The target was a DUF4440 domain-containing protein.

Target sequence: MTALSKADVIRNLFAAYLAEDRDAVEGIFAEDFRFTSPFDDRLDKATYFERCWRGSDWIAQHKLERIVIDGDTAIVTYRCVATDGKSFRNTEIMAFDGERIAAIEVYFGAAYRDGEFVPLPAG

Starting nanobody, numbered sequentially along the chain: QLQLVESGGGLVQAGGSLRLSCTASGSAGLMGWFRQGPGKEREFVASIYWNNGITYYVDSVKGRFTISRDNAKNTLYLQMNSLKSEDTAVYYCAAYSTFKAYPHNHWGKGTRVTVSS

The two are predicted to dock like this:
Amino acid sequence: MTALSKADVIRNLFAAYLAEDRDAVEGIFAEDFRFTSPFDDRLDKATYFERCWRGSDWIAQHKLERIVIDGDTAIVTYRCVATDGKSFRNTEIMAFDGERIAAIEVYFGAAYRDGEFVPLPAG
Amino acid sequence: QLQLVESGGGLVQAGGSLRLSCTASGSAGLMGWFRQGPGKEREFVASIYWNNGITYYVDSVKGRFTISRDNAKNTLYLQMNSLKSEDTAVYYCAAYSTFKAYPHNHWGKGTRVTVSS
């Protein structure tokens, strides 16, 4: 029996996002999980699920474009298309603790709709 | 769906003060104010990170405007002092949140501020 690769864990995470499978995502995250984004400063696991799983998913699809594994760190670049027609790319840096993800830091790319730039807020 | 309701706009003489409020139906990671003057594009005014309180301002309002928050009321404020005619605009509350790992933004309907000479 072969343990899941970090790349497989990442693919499973993004599949769970699309499936709205909160329990699967909770199982992938370590108990001391921390979430960072341009809007979120090191949220703990409970706060992440309270804030970031509120409401309906508005992503229609995503495509993982690149997964780079360097020891316990992974870098993932992916493209998203939102239900309102925006498309954008994100990059995430992930820290692993064994087969679980202990931290995610998200970097948002610029968004486009119909070839026009959709500005992000200042910050 | 996060709802944003602005209030506090009105008519004020140059040199006067106003306080704008924006009540949110839930929490967000980053909130701020934008404004749109007559015949102008919407422009950034100020923002605040909800968790750590770090603020940013456009240069033209520094020292005159103060952004702040009341976490218990999910309410954002903009204290506007030493108002100038150039501050005349519709002021919009904005909130930015992350759903799973994806950015999402929300806008209020705006509140009008008119600064008379």
């Amino acid at each position: 029996m072969t343990a899941l690769s970090k790349a497989d864990v990442i693919r499973n995470l993004f599949a769970a996002y699309l499936a709205e499978d909160r329990d699967a995502v909770e199982g992938i995250f370590a108990e001391d999980f921390r979430f960072t984004s341009p809007f979120d400063d090191r949220l703990d696991k409970a706060t992440y699920f309270e804030r970031c799983w509120r409401g309906s998913d508005w992503i229609a699809q995503h495509k993982l474009e690149r997964i780079v594994i360097d020891g316990d760190t992974a870098i993932v670049t992916y493209r998203c298309v939102a239900t309102d027609g925006k498309s954008f790319r994100n990059t995430e840096i992930m820290a692993f603790d064994g087969e679980r993800i202990a931290a995610i830091e998200v970097y948002f790319g610029a968004a486009y709709r119909d070839g026009e730039f959709v500005p992000l807020p200042a910050g | 769906q996060l709802q944003l309701v602005e209030s506090g706009g009105g008519l004020v003489q140059a040199g006067g003060s106003l306080r704008l409020s924006c009540t949110a139906s839930g929490s967000a990671g980053l909130m701020g104010w934008f404004r749109q003057g007559p015949g102008k594009e919407r422009e950034f005014v100020a923002s605040i990170y909800w968790n750590n309180g770090i603020t940013y301002y456009v240069d033209s309002v520094k020292g005159r405007f103060t952004i702040s928050r009341d976490n218990a009321k999910n309410t954002l404020y903009l204290q506007m002092n030493s108002l100038k005619s150039e501050d005349t605009a519709v002021y919009y509350c904005a909130a930015y949140s992350t759903f799973k790992a994806y950015p999402h933004n929300h806008w209020g309907k705006g509140t009008r501020v008119t600064v008379s000479s």

All structures and binding outcomes described here were computed predictions, and none was checked by experiment.

## Variant 1

Gly29Glu/Tyr96Leu/Lys100Met/Tyr102His was predicted to bind far more weakly than the starting design and was dropped. In the binder's CDR3 loop, Tyr96 had rested on target Phe39 and Pro121, Lys100 had formed salt bridges with target Glu20 and Asp57, and Tyr102 had lain against target Ile59, Tyr78, Cys80 and Phe88. Gly29, in CDR1, had only grazed target Phe39. The variant could not be placed reliably on the target, and no single replacement could be blamed.

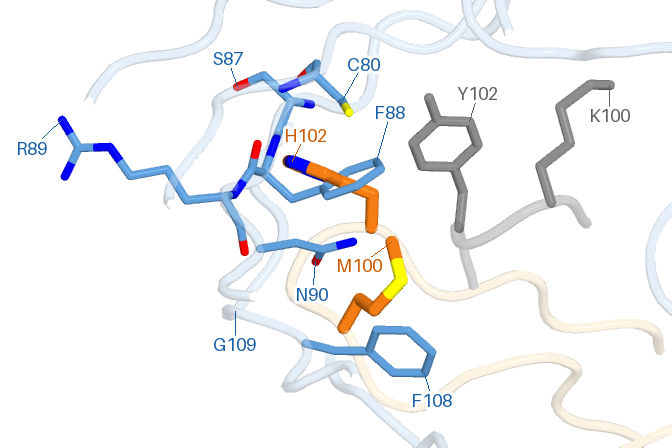
Tyr102His and Lys100Met laid onto the earlier design's pose near target Cys80, Phe88, Asn90 and Phe108, with old side chains gray, new ones orange and target residues blue. Only one of the repeated predictions is pictured each time, with dashes for its possible hydrogen bonds; the text follows the consensus of the predictions, so the two can differ.

## Variant 2

Thr98Pro/Phe99Ser/Lys100Tyr was expected to reduce affinity sharply, so the starting design stayed. Binder Thr98 had hydrogen-bonded to target Ser37 and Asp40, Phe99 had leaned on target Trp58, and the Lys100 backbone had bonded to target Tyr48 and Cys52. No dependable binding mode emerged. Removing a hydroxyl, a ring and a charge from consecutive positions, while stiffening the backbone, may have unsettled CDR3.

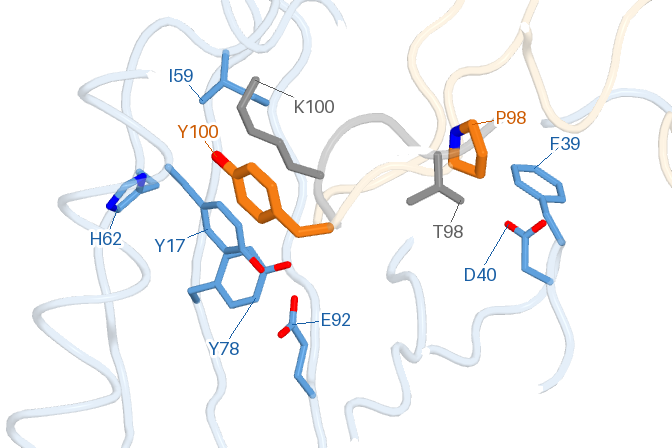
Lys100Tyr and Thr98Pro, with target residues including Tyr17, Phe39, Asp40 and His62.

## Variant 3

Asn51Asp, in CDR2, was predicted to bind more tightly and became the best design so far. The binder's hydrogen bond to Arg51, on a target helix, became a salt bridge. Aspartate is nearly the same shape as asparagine, so the benefit probably came from setting a negative charge against the arginine. Elsewhere, binder Tyr96 gained a hydrogen bond to the backbone of target Pro121, while binder Lys100 lost its salt bridge with target Glu20.

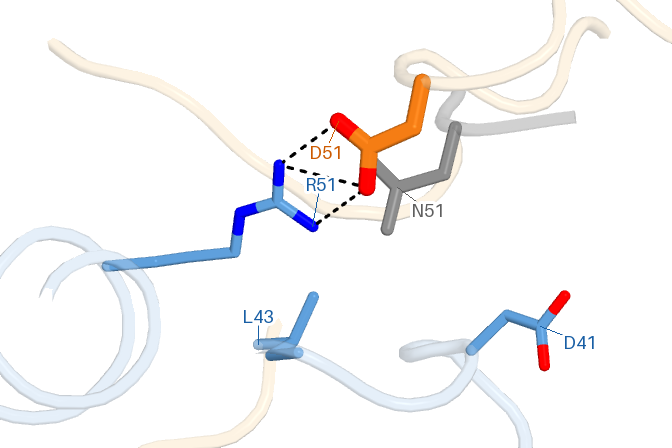
Asn51Asp with target Asp41, Leu43 and Arg51.

## Variant 4

Asn105Glu, added to the Asn51Asp design, left predicted affinity about the same and was not kept. Asn105, at the end of the binder's CDR3, had rested against target Pro121, whereas the glutamate only brushed target Lys86 and formed no salt bridge. Binder Leu30 picked up contact with Pro121 as Tyr96 lost its hydrogen bond there, so small gains and losses may have cancelled.

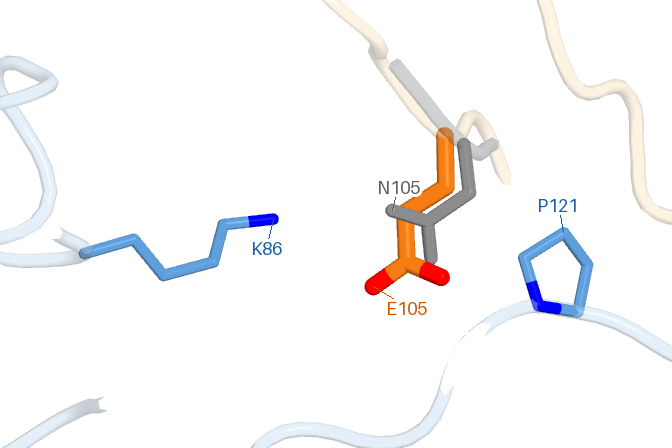
Asn105Glu with target Lys86 and Pro121.

## Variant 5

Gly29Ala/Leu30Asp/Tyr96Arg was predicted to be severely damaging and was discarded. Binder Leu30 and Tyr96 had both covered Phe39 in a target loop, with Tyr96 also reaching target Pro121, while Gly29 had made only glancing contact. The variant had no trustworthy modelled position. Two charged side chains plausibly suited this nonpolar patch poorly, although the three replacements were not separated.

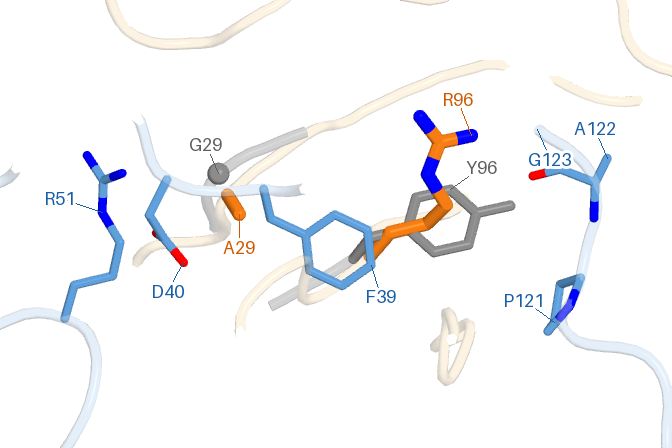
Tyr96Arg and Gly29Ala laid onto the earlier design's pose, near target Phe39, Asp40, Arg51 and Pro121.

## Variant 6

With Asp51Lys/Tyr96Arg/Lys100Leu, the binder was expected to lose much of its affinity, and the Asn51Asp design remained the best so far. Lysine put a positive charge where binder Asp51 had paired with target Arg51. Arginine removed the ring that had covered target Phe39, and leucine could not reproduce the salt bridge from binder Lys100 to target Asp57. Any of these could have contributed, and there was no reliable complex to inspect.

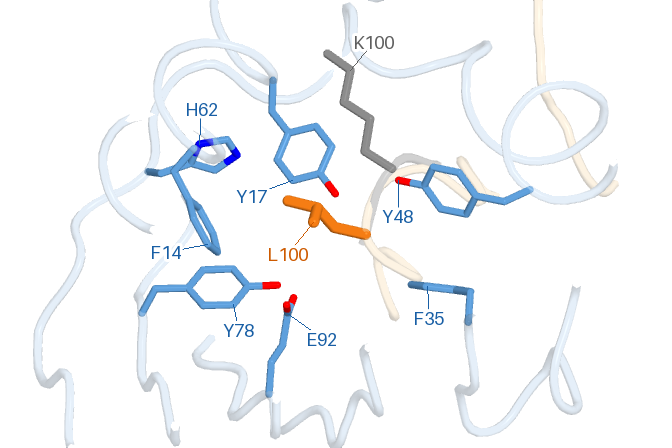
Lys100Leu among target residues including Phe14, Tyr17, Tyr48 and His62.

## Variant 7

The single CDR1 replacement Gly26Lys was predicted to bind much more weakly and was rejected. Glycine had scarcely met target Arg54, while lysine formed salt bridges with target Glu20 and Asp57. However, binder Tyr96 lost both its packing and its hydrogen bond with target Pro121, and binder Phe34 left target Ala122. Reaching the acidic pair may have drawn the binder away from the target's C-terminal loop, at a cost the new salt bridges did not repay.

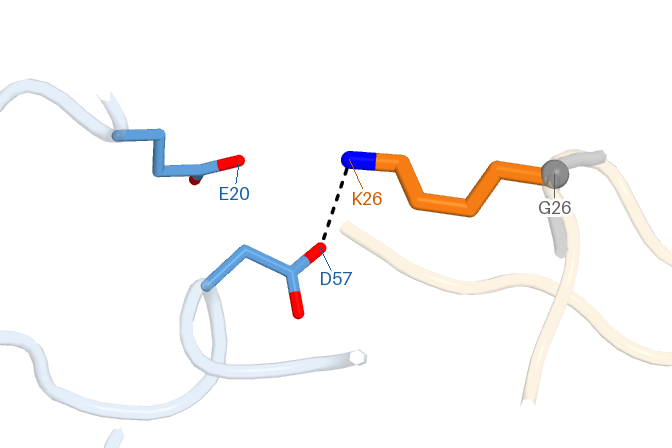
Gly26Lys with target Glu20 and Asp57, the old binder laid onto the new pose.

## Variant 8

Ser97Thr/Ala101Gly/Tyr102Val/Asn105Glu was expected to enhance affinity, and all four replacements joined Asn51Asp in the best design so far. Binder Val102 kept the tyrosine's contacts with target Trp58, Ile59, Cys80 and Phe88, giving up Tyr78. Gly101 retained the backbone hydrogen bond to target Asn90, while Thr97 and Glu105 touched the target only lightly. Nearby, binder Thr98 settled against target Ser37, and Phe99 moved off target Trp58 and onto Cys52. Smaller residues at 101 and 102 may have let CDR3 reseat, but only Asn105Glu had been tried alone, with little effect.

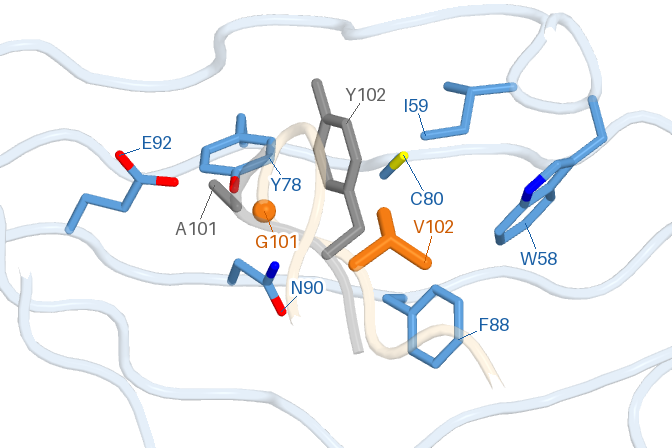
Tyr102Val and Ala101Gly, with target residues including Trp58, Tyr78, Phe88 and Asn90.

## Variant 9

Thr98Leu/Phe99Ser/Pro103Met/His104Val was predicted to be tolerated, with no clear gain, and was not carried forward. Binder Leu98 lost the hydrogen bond to target Ser37 but kept Phe35 and Phe108 and added Val106. Ser99 hydrogen-bonded to the backbone of target Cys52 and Arg54. Met103 stayed on target Phe39 while exchanging Phe88 and Phe108 for Pro121, and Val104 met target Trp58 without the histidine's hydrogen bond. These trades appeared to balance.

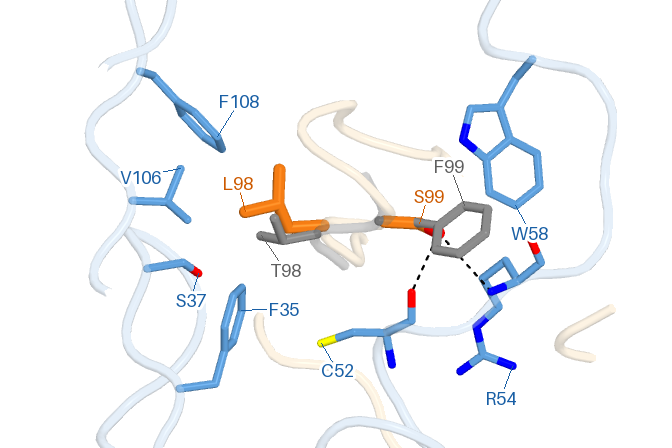
Thr98Leu and Phe99Ser, with target residues including Phe35, Ser37, Cys52, Arg54 and Val106.

## Variant 10

Tyr96Phe made no appreciable difference to predicted binding, so tyrosine was retained. Both binder rings lay against target Phe39 and Pro121. The tyrosine's hydrogen bond to Pro121 had already disappeared in variant 8, which suggested that nonpolar contact mattered more here than the hydroxyl.

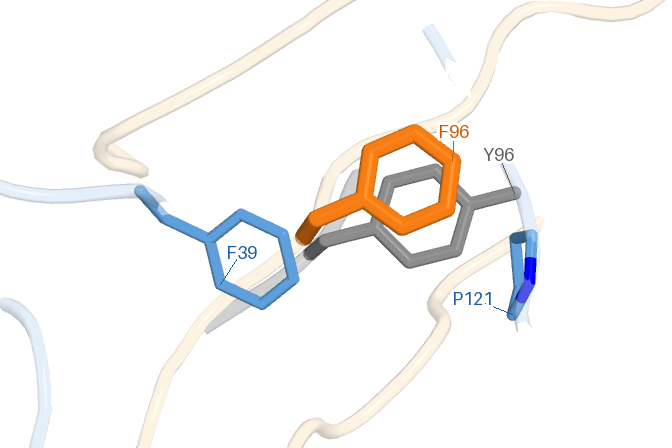
Tyr96Phe with target Phe39 and Pro121.

## Variant 11

Asp51Tyr/Tyr96Arg/Glu105Tyr was expected to reduce affinity greatly and was set aside. The binder adopted a different pose. Its Tyr51 lay against target Glu50 and Arg51, with a hydrogen bond in place of the salt bridge. Arg96 left target Phe39 and Pro121 for the backbone of Gly123, and binder Tyr105 took up contact with Pro121. Arginine at 96 had now appeared in three strongly disfavored variants, suggesting a poor fit, though always alongside other replacements.

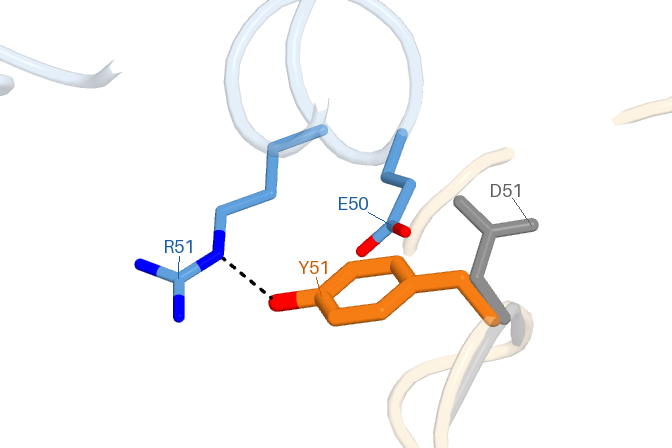
Asp51Tyr with target Glu50 and Arg51, the old binder laid onto the new pose.

## Variant 12

For Lys100Val/Val102Phe/Pro103Phe/His104Phe, the prediction was far weaker binding, leaving variant 8 the best design so far. Binder Val100 reached target Phe14 and Tyr17 but lacked the lysine's salt bridge to Glu20. Each new ring found target partners, including Phe88 for Phe102, Phe39 for Phe103 and Trp58 for Phe104. Yet hydrogen bonds to target Ser37, Glu50 and Trp58 were lost. Three adjacent phenylalanines may have been too bulky for the loop to seat well.

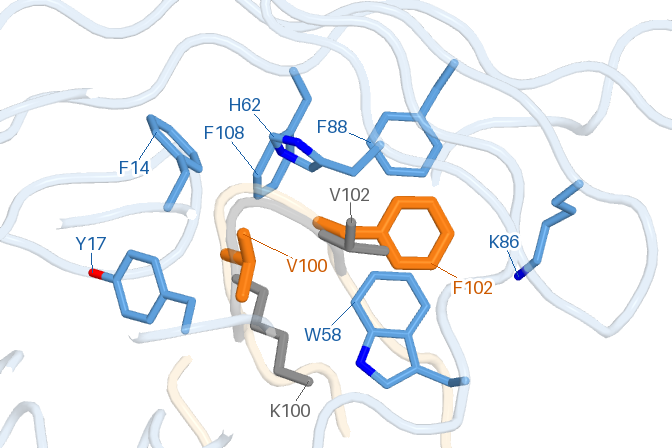
Lys100Val and Val102Phe, with target residues including Phe14, Tyr17, Trp58 and Phe88.

## Variant 13

Lys100Pro/Gly101Tyr/His104Leu was predicted to be advantageous and became the best design so far. Binder Tyr101 filled a largely aromatic pocket formed by target Phe14 and Tyr17 on a helix, Ile59 in a loop, and His62, Tyr78, Cys80 and Phe88 on strands. It hydrogen-bonded to His62 and preserved the backbone bond to target Asn90. Pro100 fitted against target Tyr17, Trp53 and Ile59, and Leu104 stayed on target Trp58. Filling the pocket was a plausible source of the gain, although the replacements came together. The lysine's salt bridge was evidently dispensable in this setting.

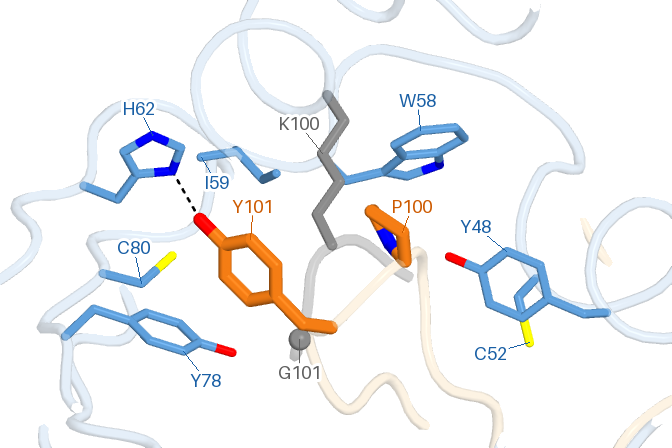
Gly101Tyr and Lys100Pro, with target residues including Ile59, His62, Tyr78 and Cys80.

## Variant 14

Tyr96Phe/Pro100His/Tyr101Ser was predicted to bind more weakly than variant 13 and was not adopted. Binder Phe96 and His100 kept the partners of the residues they replaced. Ser101 held on to target Tyr78 and the backbone bond to Asn90, but lost the rest of the pocket, including the hydrogen bond to His62. The contacts therefore pointed to the smaller side chain at 101 as the likeliest cause.

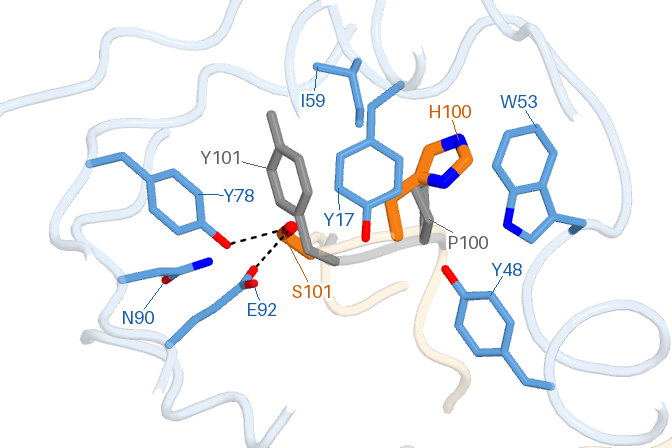
Tyr101Ser and Pro100His, with target residues including Tyr17, Trp53, Tyr78 and Asn90.

## Variant 15

Asn52Gly/Tyr96Phe/Tyr101Ala was expected to reduce affinity, and variant 13 stood. Binder Ala101 kept the backbone bond to target Asn90 and touched Val106, but a methyl group could not span the pocket. In CDR2, Gly52 gave up the asparagine's hydrogen bond to target Asp41, and binder Asp51 also lost its hold on that residue. Phe96 packed as tyrosine had. The vacated pocket, the loosened CDR2 or both could have been responsible.

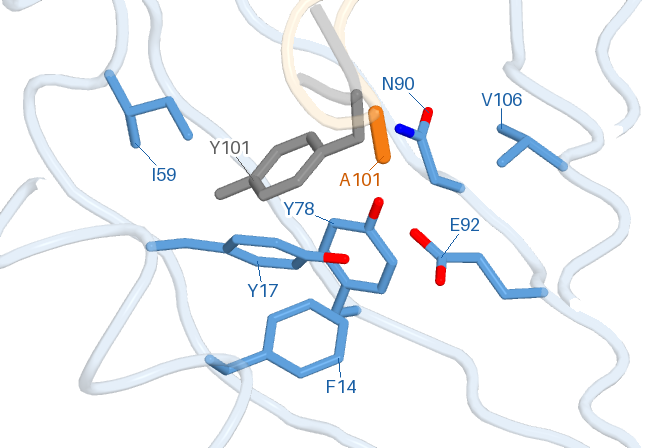
Tyr101Ala, with target residues including Phe14, Tyr17, Asn90 and Val106.

## Variant 16

Tyr96Leu/Pro100Ile/Pro103Trp was predicted to bind about as tightly as variant 13 and was not kept. Binder Leu96 still covered target Phe39 and Pro121. Ile100 retained the proline's partners and added a backbone hydrogen bond with target Cys52. Trp103 extended to target Lys86, Ala111 and Leu120, while binder Tyr101 lost contact with target Phe88. The contacts did not clearly explain why the broader packing brought no benefit.

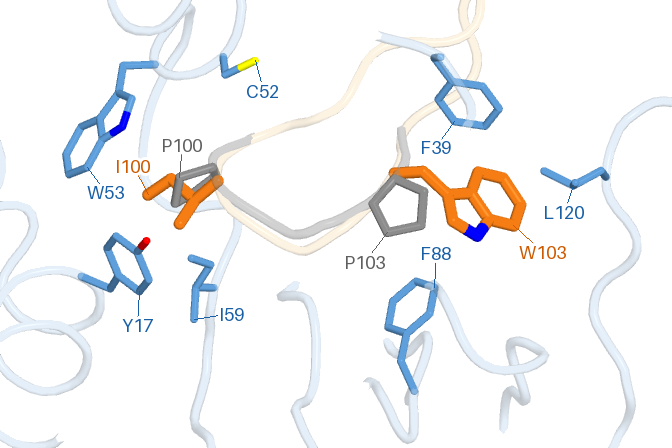
Pro103Trp and Pro100Ile, with target residues including Tyr17, Phe39, Cys52, Phe88 and Leu120.

## The resulting design

Variant 13 was the best overall, carrying Asn51Asp/Ser97Thr/Lys100Pro/Ala101Tyr/Tyr102Val/His104Leu/Asn105Glu relative to the start. It was predicted to bind far more tightly than the starting design, with moderate confidence in the modelled interface.

Final sequence: QLQLVESGGGLVQAGGSLRLSCTASGSAGLMGWFRQGPGKEREFVASIYWDNGITYYVDSVKGRFTISRDNAKNTLYLQMNSLKSEDTAVYYCAAYTTFPYVPLEHWGKGTRVTVSS

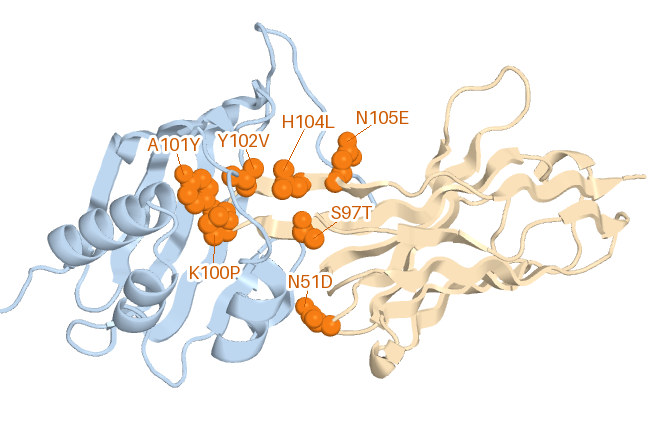
The whole final complex, with the target pale blue, the binder pale orange and side chains that differ from the start as orange spheres.

## What the target wanted from a binder

The predictions favored a mostly nonpolar CDR3 with a tyrosine at 101, filling the target pocket around Tyr17, His62 and Tyr78 while its backbone bonded to Asn90. Compact neighbors accompanied it: Pro100 against target Tyr17, Trp53 and Ile59, Val102 and Pro103 against target Phe88, and Leu104 against target Trp58. Binder Thr98 hydrogen-bonded to target Ser37 and Asp40, and Phe99 covered target Cys52 and Trp58, though both could be exchanged as part of a larger set of replacements.

Binder position 96 suited a hydrophobic side chain over target Phe39 and Pro121, with tyrosine, phenylalanine and, in one combination, leucine all serving. In CDR2, the predictions favored aspartate at 51 opposite target Arg51, the only gain traced to a single replacement.

They disfavored lysine at binder position 26, despite its new salt bridges. On the less direct evidence of combined replacements, they also argued against charges at 30 or 96, loss of the acid at 51, shrinking Tyr101 to serine or alanine, and a run of bulky rings from 102 to 104.